Designing a minibinder against an anti-sigma factor antagonist

A phenylalanine lay at the heart of the binding site on the target, an anti-sigma factor antagonist from Ignavibacteriota. Around it ran a largely helical, hydrophobic surface with charged edges.

Target sequence: MEINEVKKDTYNLLNVNGRLDSTTAPEFEKALLNSIDAAKENLVNFKDLKYISSSGLRVLLVAAKKLSATGKKLTITAMQDHIKEVFDISGFTGLFNILPENPYEQ

Starting binder, 71 residues in three helices: SKERLEKYLKELKKLSEKKIKDFVKNGGSEEEADKIMKEIQEILELRIIYGEFENEEIIKRIERIVKKLKN

The two are predicted to dock like this:
Amino acid sequence: MEINEVKKDTYNLLNVNGRLDSTTAPEFEKALLNSIDAAKENLVNFKDLKYISSSGLRVLLVAAKKLSATGKKLTITAMQDHIKEVFDISGFTGLFNILPENPYEQ
Amino acid sequence: SKERLEKYLKELKKLSEKKIKDFVKNGGSEEEADKIMKEIQEILELRIIYGEFENEEIIKRIERIVKKLKN
């Protein structure tokens, strides 16, 4: 798993590649929770995410709770169909702002 | 059948959504998050098994999970 962080004046973006499972979730949690800024748009780009387990979903649950206190949602972008299905089956889709493409990717 | 199983899977999704939304809105402990995620893990595992095998034992397991989530 690789994480690339982009911090800008108006948004923070995490590009996540590979697998989110019980082995990699702690690193993802540290990166995500440290990057969240209530004054900005916060995005996670899953374009190159191949797999997510319940451990990865747990990190997203905690992040959604942290942002909920400010009335904002984490934005998740570019999920492949099989990742999107995991969100739909588990009931996670409604917690996030879901975009088919990342508006800031380049 | 298939129709019964799809009904229960839809019900599981609805109950999961409710628990997740309540946790996010009302706050909660790490222990509450862990309990929610254990239930979700069971749902994800059953969905994989169901996709390859339709049988009565899988349906009974799903029925038990639905009853657990309602409590």
């Amino acid at each position: 798993m690789e994480i690339n962080e982009v911090k800008k004046d108006t948004y923070n973006l995490l590009n996540v590649n590979g697998r989110l499972d019980s082995t990699t979730a702690p690193e993802f949690e540290k990166a995500l929770l440290n990057s969240i800024d209530a004054a900005k748009e916060n995005l996670v780009n899953f374009k190159d995410l191949k797999y997510i387990s319940s451990s990865g979903l747990r990190v997203l649950l905690v992040a959604a709770k942290k942002l909920s206190a400010t009335g904002k949602k984490l934005t998740i972008t570019a999920m492949q169909d099989h990742i999107k299905e995991v969100f739909d089956i588990s009931g996670f889709t409604g917690l996030f702002n879901i975009l088919p493409e990342n508006p800031y990717e380049q | 059948s298939k129709e019964r199983l799809e009904k229960y899977l839809k019900e599981l999704k609805k109950l999961s959504e409710k628990k997740i939304k309540d946790f996010v809105k009302n706050g909660g402990s790490e222990e509450e998050a862990d309990k929610i995620m254990k239930e979700i893990q069971e749902i994800l595992e059953l969905r994989i098994i169901y996709g390859e095998f339709e049988n009565e034992e899988i349906i009974k397991r799903i029925e038990r999970i639905v009853k657990k989530l309602k409590n």

All structures and binding outcomes were computed by a model, and none was measured. Edits always refer to the binder, and each mutant was made from the best design so far, called the parent sequence.

At the start, binder I20, M37 and I40 surrounded that phenylalanine, target F92. Binder F23 lay against target L61 and K65, and binder L44 against target V86 and I89. Salt bridges joined binder E30 and D34 to target R58, and binder R47 to target E85.

Mutant F23D+I40S+L44I had far lower predicted affinity than the parent sequence. The model could not place it reliably. Two hydrophobic contacts had been given polar side chains and a third reshaped, so the loss could not be assigned to one edit.

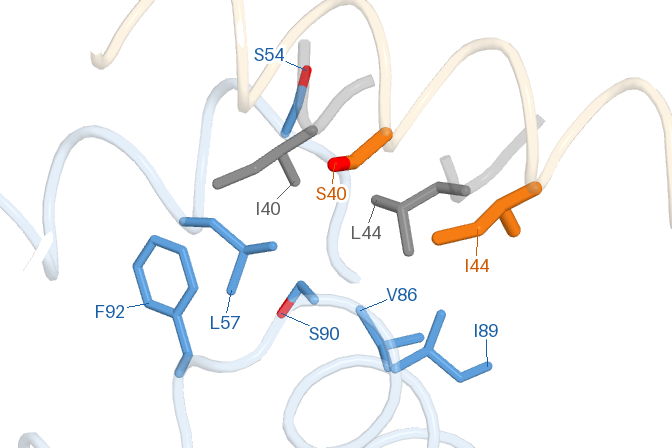
L44I and I40S laid onto the parent pose near target V86, I89 and F92, with old side chains gray, new ones orange and target residues blue. Each close-up shows one of several predicted models, with close polar atoms joined by dashes; the text counts only contacts that most of the models share.

The S16A+A33L+I62L mutant outperformed the parent sequence in predicted binding and replaced it. Where alanine had hardly reached, L33 packed against target R58 and L61. This plausibly outweighed the lost hydrogen bonds of binder S16 and G28, although no edit was isolated. Position 62 made no lasting target contact.

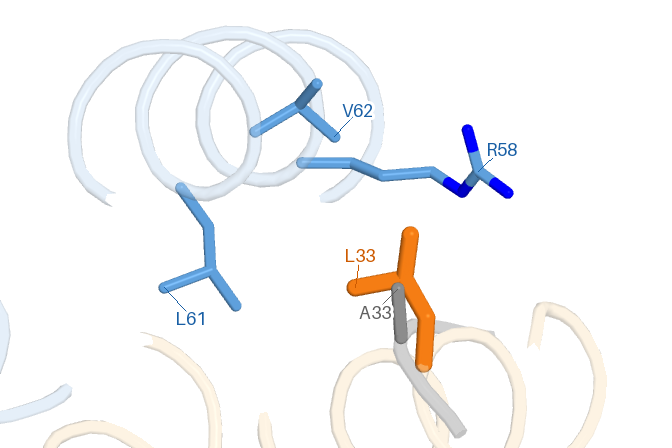
A33L beside target R58, L61 and V62.

Relative to the parent sequence, E17Q+L33D+I40Q+Q41N made a far poorer predicted binder. D33 gained a salt bridge to target K65 but left R58, Q40 loosened from target S90, and N41 hydrogen-bonded to target S54. The new polar bonds apparently could not pay for lost hydrophobic packing.

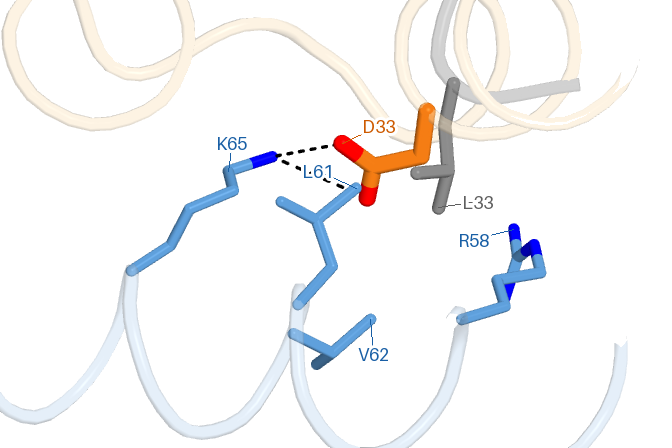
L33D with target R58, L61, V62 and K65.

Mutant A16Y+F23E+I43F had far lower predicted affinity and no dependable pose. It put a charge beside target L61 and large rings at two positions that had only grazed target S90 and I89. Either burying the charge or crowding could have been responsible.

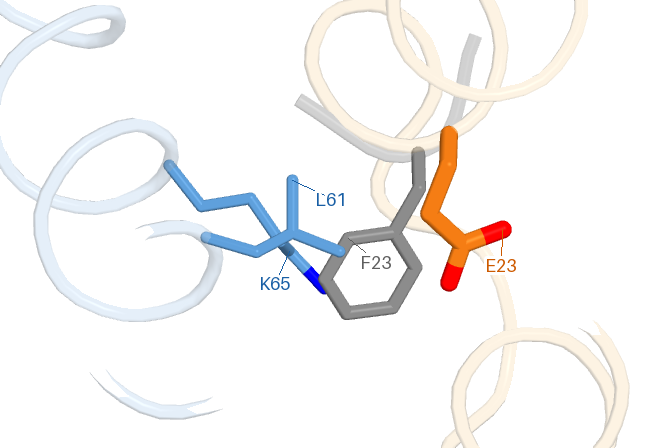
F23E near target L61 and K65.

The E17R mutant underperformed the parent sequence in predicted binding. Both side chains merely brushed target G91, and binder Q41 gained a hydrogen bond to target S54, so the contacts did not explain the decline.

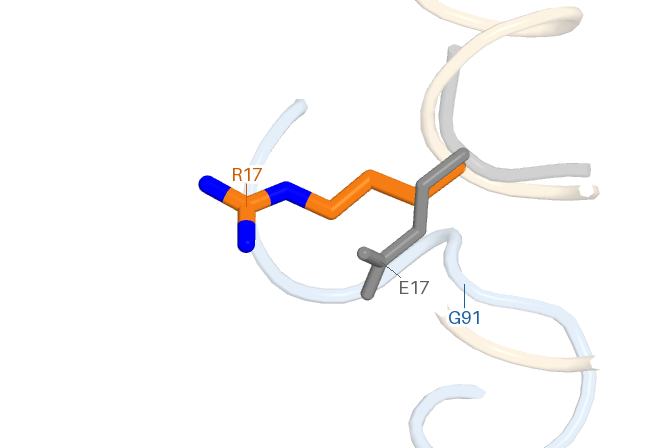
E17R next to target G91.

F23I+G27R+L44N made a far poorer predicted binder than the parent sequence, with no trustworthy pose. It removed the ring at 23, brought a positive charge near target K65, and offered an amide to the hydrophobic target residues V86 and I89. Any of these might have contributed.

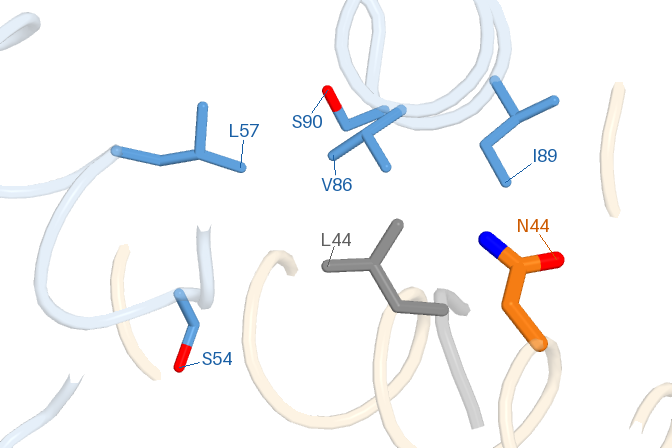
L44N laid onto the parent pose near target V86 and I89.

Mutant Q41A had predicted affinity similar to the parent sequence and was not kept. Glutamine and alanine each made only glancing contact with target S54, suggesting that the amide added little.

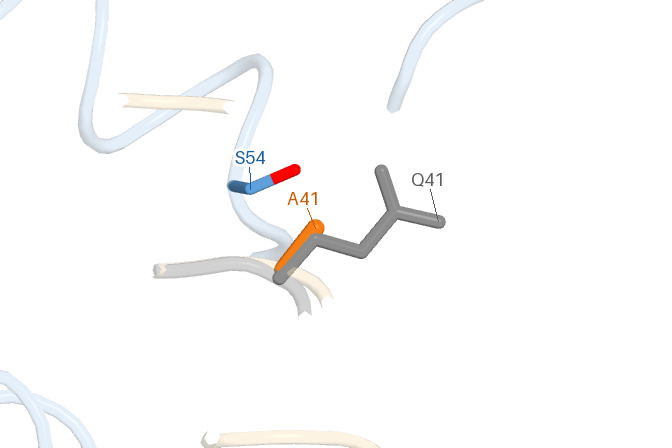
Q41A beside target S54.

The E30Q+L33M+R47A mutant fell short of the parent sequence in predicted binding. M33 kept leucine's contacts and added target V62, but the salt bridges from position 30 to target R58 and from 47 to target E85 vanished. Their loss was the likelier cost.

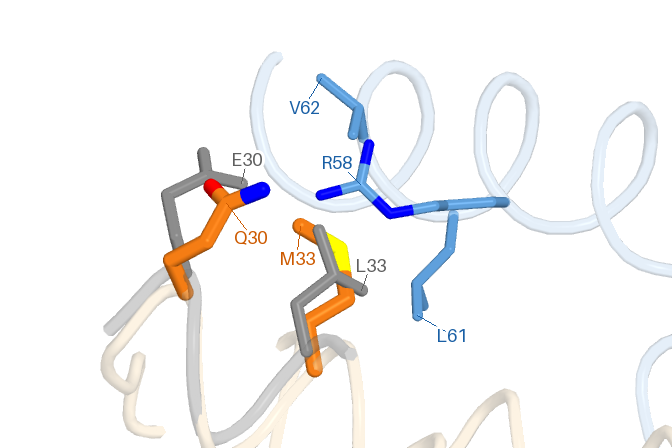
L33M and E30Q with target R58, L61 and V62.

Compared with the parent sequence, I20E+K21A+I40N gave a far weaker predicted binder, whose placement was uncertain. I20 had packed against target F92 and L95, and I40 against target S90. Polar groups there would probably have shed water without finding good partners.

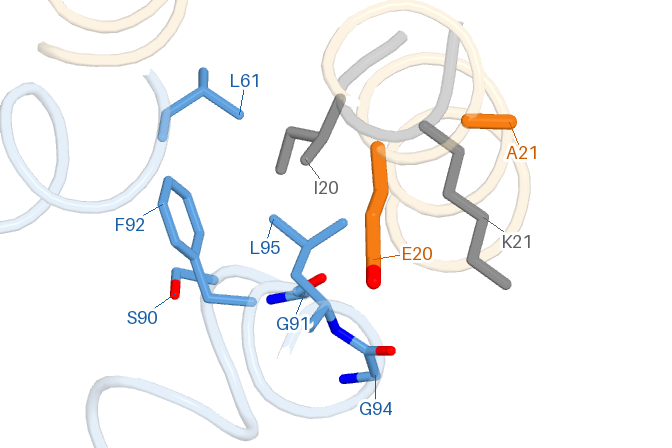
I20E and K21A laid onto the parent pose near target F92, G94 and L95.

Mutant K13M+E17Y+L33N+Q41N had far lower predicted affinity, and the model found no convincing complex. Replacing the leucine that covered target R58 and L61 with a short polar residue was one possible cause among four edits.

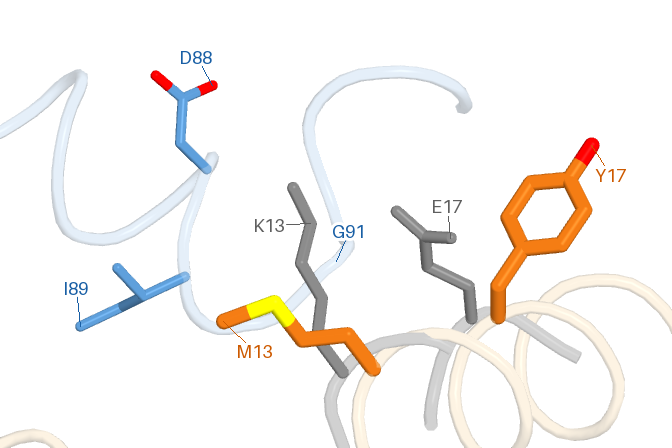
K13M and E17Y laid onto the parent pose near target D88, I89 and G91.

The L33M+I40K+R47K mutant badly underperformed the parent sequence in predicted binding and lacked a reliable pose. Methionine had already proved able to pack at 33, and K47 preserved a positive charge. Suspicion therefore fell on K40, a charge introduced close to target F92.

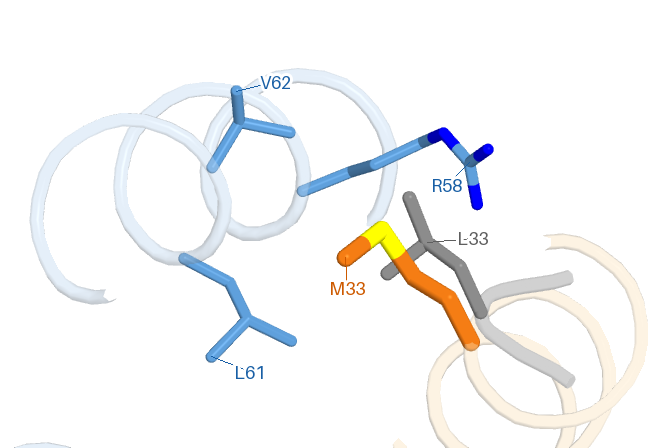
L33M near target R58, L61 and V62.

Relative to the parent sequence, I20Y+E30V+D34W made a poorer predicted binder. Y20 added packing on target L61 and G91 and a hydrogen bond to the S90 backbone, while W34 reached target S54 and S55. However, both original salt bridges to target R58 went, with binder E31 supplying a substitute, and binder V24, L33 and R47 lost packing. The larger rings may have disturbed their neighbors' fit.

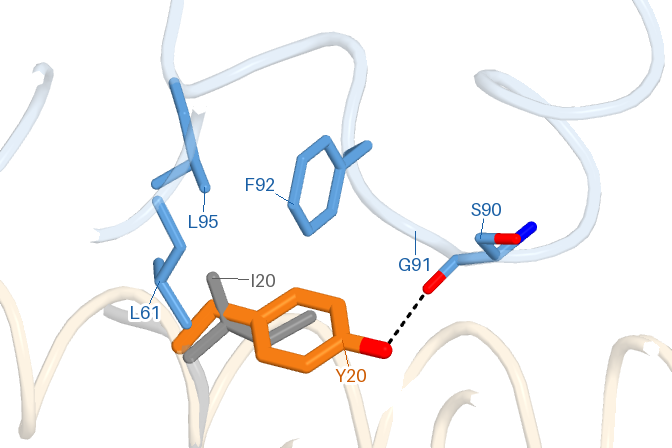
I20Y among target L61, S90, G91, F92 and L95.

Mutant V24S+D34K+R47Q had lower predicted affinity than the parent sequence. S24 kept a backbone hydrogen bond to target S68 but lost valine's packing on A64 and L95. The salt bridges to target R58 from 34 and to E85 from 47 also disappeared, and R58 may have repelled the new lysine.

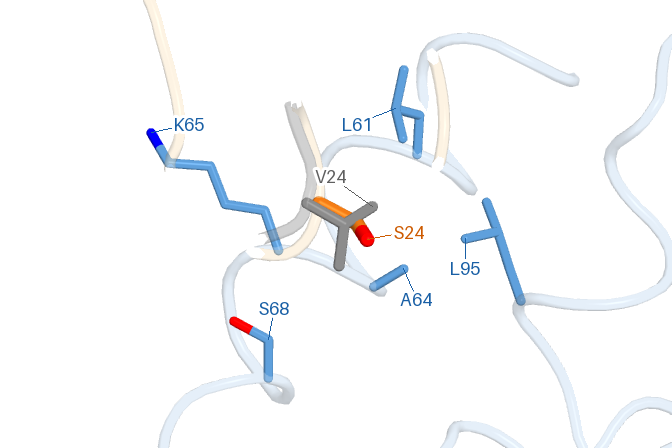
V24S with target A64, S68 and L95.

The I20L+G27N+Q41A mutant surpassed the parent sequence in predicted binding and took its place. L20 retained target F92 and L95 while adding L61 and G91. N27 only skimmed target K65, though binder G28 regained its backbone hydrogen bond to it. Since Q41A alone had been neutral, leucine's broader fit was a reasonable but unproven explanation.

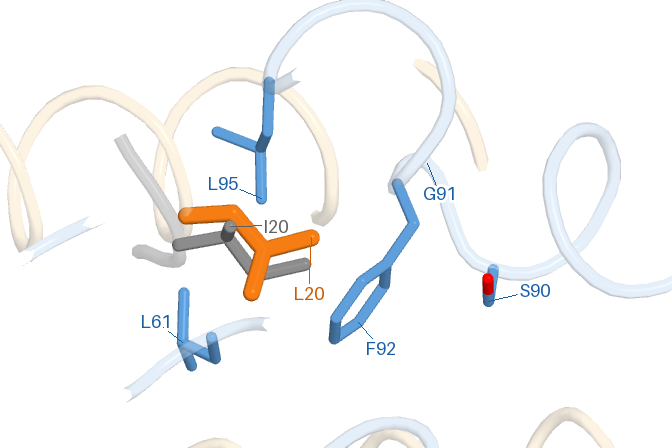
I20L among target L61, G91, F92 and L95.

Relative to the parent sequence, Y8V made a better predicted binder and was carried forward. Neither residue had sustained contact with the target, so any benefit was presumably indirect, perhaps through the packing of the binder's own helices.

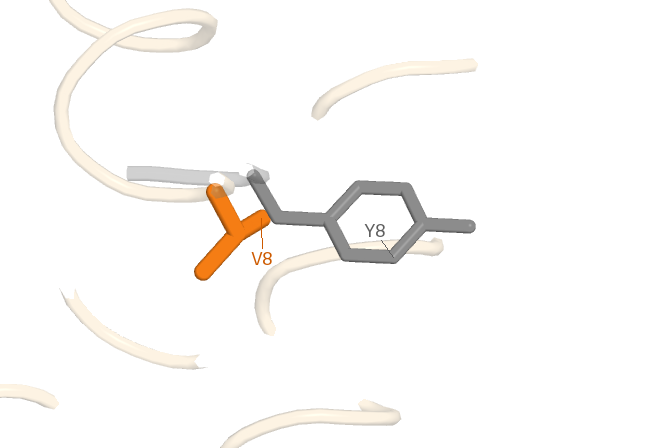
Y8V, with no target residue close enough to be drawn.

Mutant L44S had far lower predicted affinity than the parent sequence. Leucine had packed against target V86 and I89, whereas serine only grazed S90. This single edit isolated the position and suggested that the patch needed hydrophobic cover, consistent with the earlier mutant containing N44.

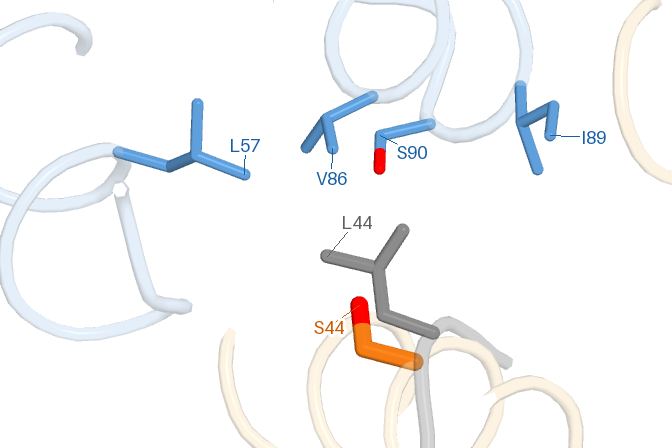
L44S near target V86, I89 and S90.

The F23A+E30D+I40V mutant roughly matched the parent sequence in predicted binding and was not adopted. D30 kept the salt bridge to target R58, and V40 still packed on F92. A23 left target L61, but binder M37 picked up that contact. The ring at 23 thus seemed dispensable here, so its removal alone need not have explained earlier losses.

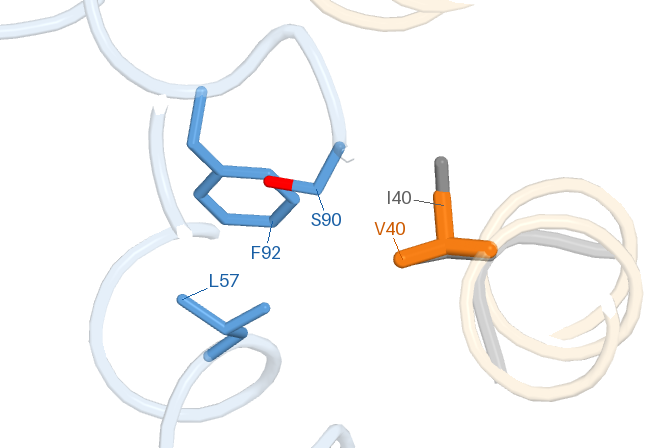
I40V with target L57, S90 and F92.

Relative to the parent sequence, D34N made an equivalent predicted binder and was set aside. Its salt bridge to target R58 became a hydrogen bond. With binder E30 still supplying a negative charge, a neutral partner apparently sufficed.

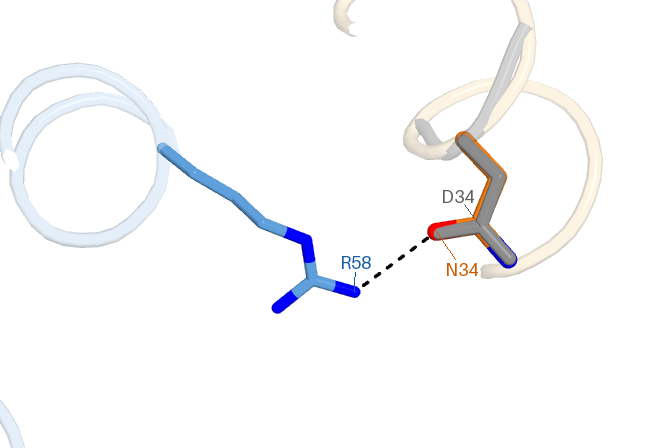
D34N beside target R58.

Mutant K13G+K25E+F53T+L69M had higher predicted affinity and became the parent sequence. K13 had packed on target D88, whereas glycine only brushed D88, I89 and G91, and binder L9 gained packing on I89. Removing the lysine may have allowed a closer approach, but the other three edits, all without steady target contact, could also have helped.

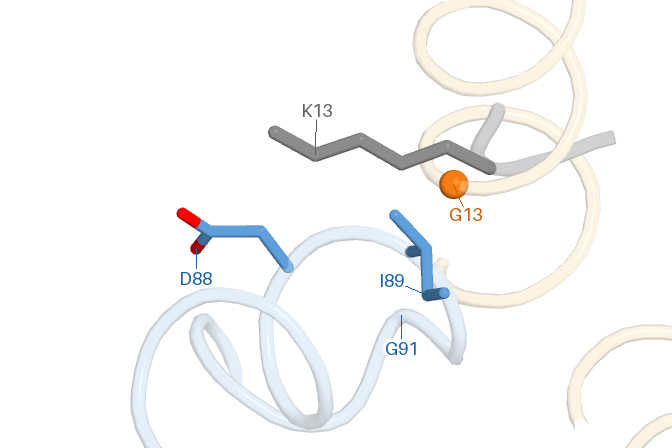
K13G near target D88, I89 and G91.

This design was the best overall, with a confidently modelled interface and far better predicted binding than the start. It carried Y8V+K13G+S16A+I20L+K25E+G27N+A33L+Q41A+F53T+I62L+L69M.

Final binder: SKERLEKVLKELGKLAEKKLKDFVENNGSEEELDKIMKEIAEILELRIIYGETENEEIIKRLERIVKKMKN

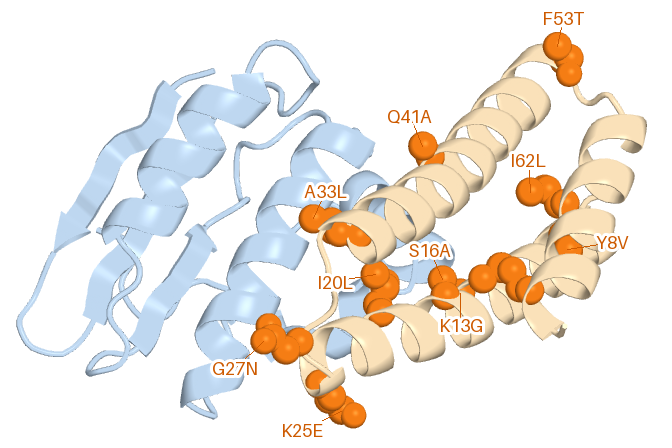
The whole final complex, with the target pale blue, the binder pale orange and side chains that differ from the start as orange spheres.

The predictions favored continuous hydrophobic cover of the target. The clearest case was leucine at binder position 44, against target V86 and I89. Around target F92, the best design used leucine at 20, the unvaried M37, and isoleucine at 40, where valine also appeared acceptable. Binder L33 and V24 extended the cover toward target L61 and A64, while position 23 tolerated alanine in one combination.

At the edges, the predictions favored an acid at binder position 30 and aspartate or asparagine at 34, both facing target R58, and arginine at 47 facing target E85. Alanine sufficed at 41. They disfavored serine at 44, arginine at 17 and, on evidence from combined edits only, polar or charged side chains at 20, 23, 24, 33 and 40.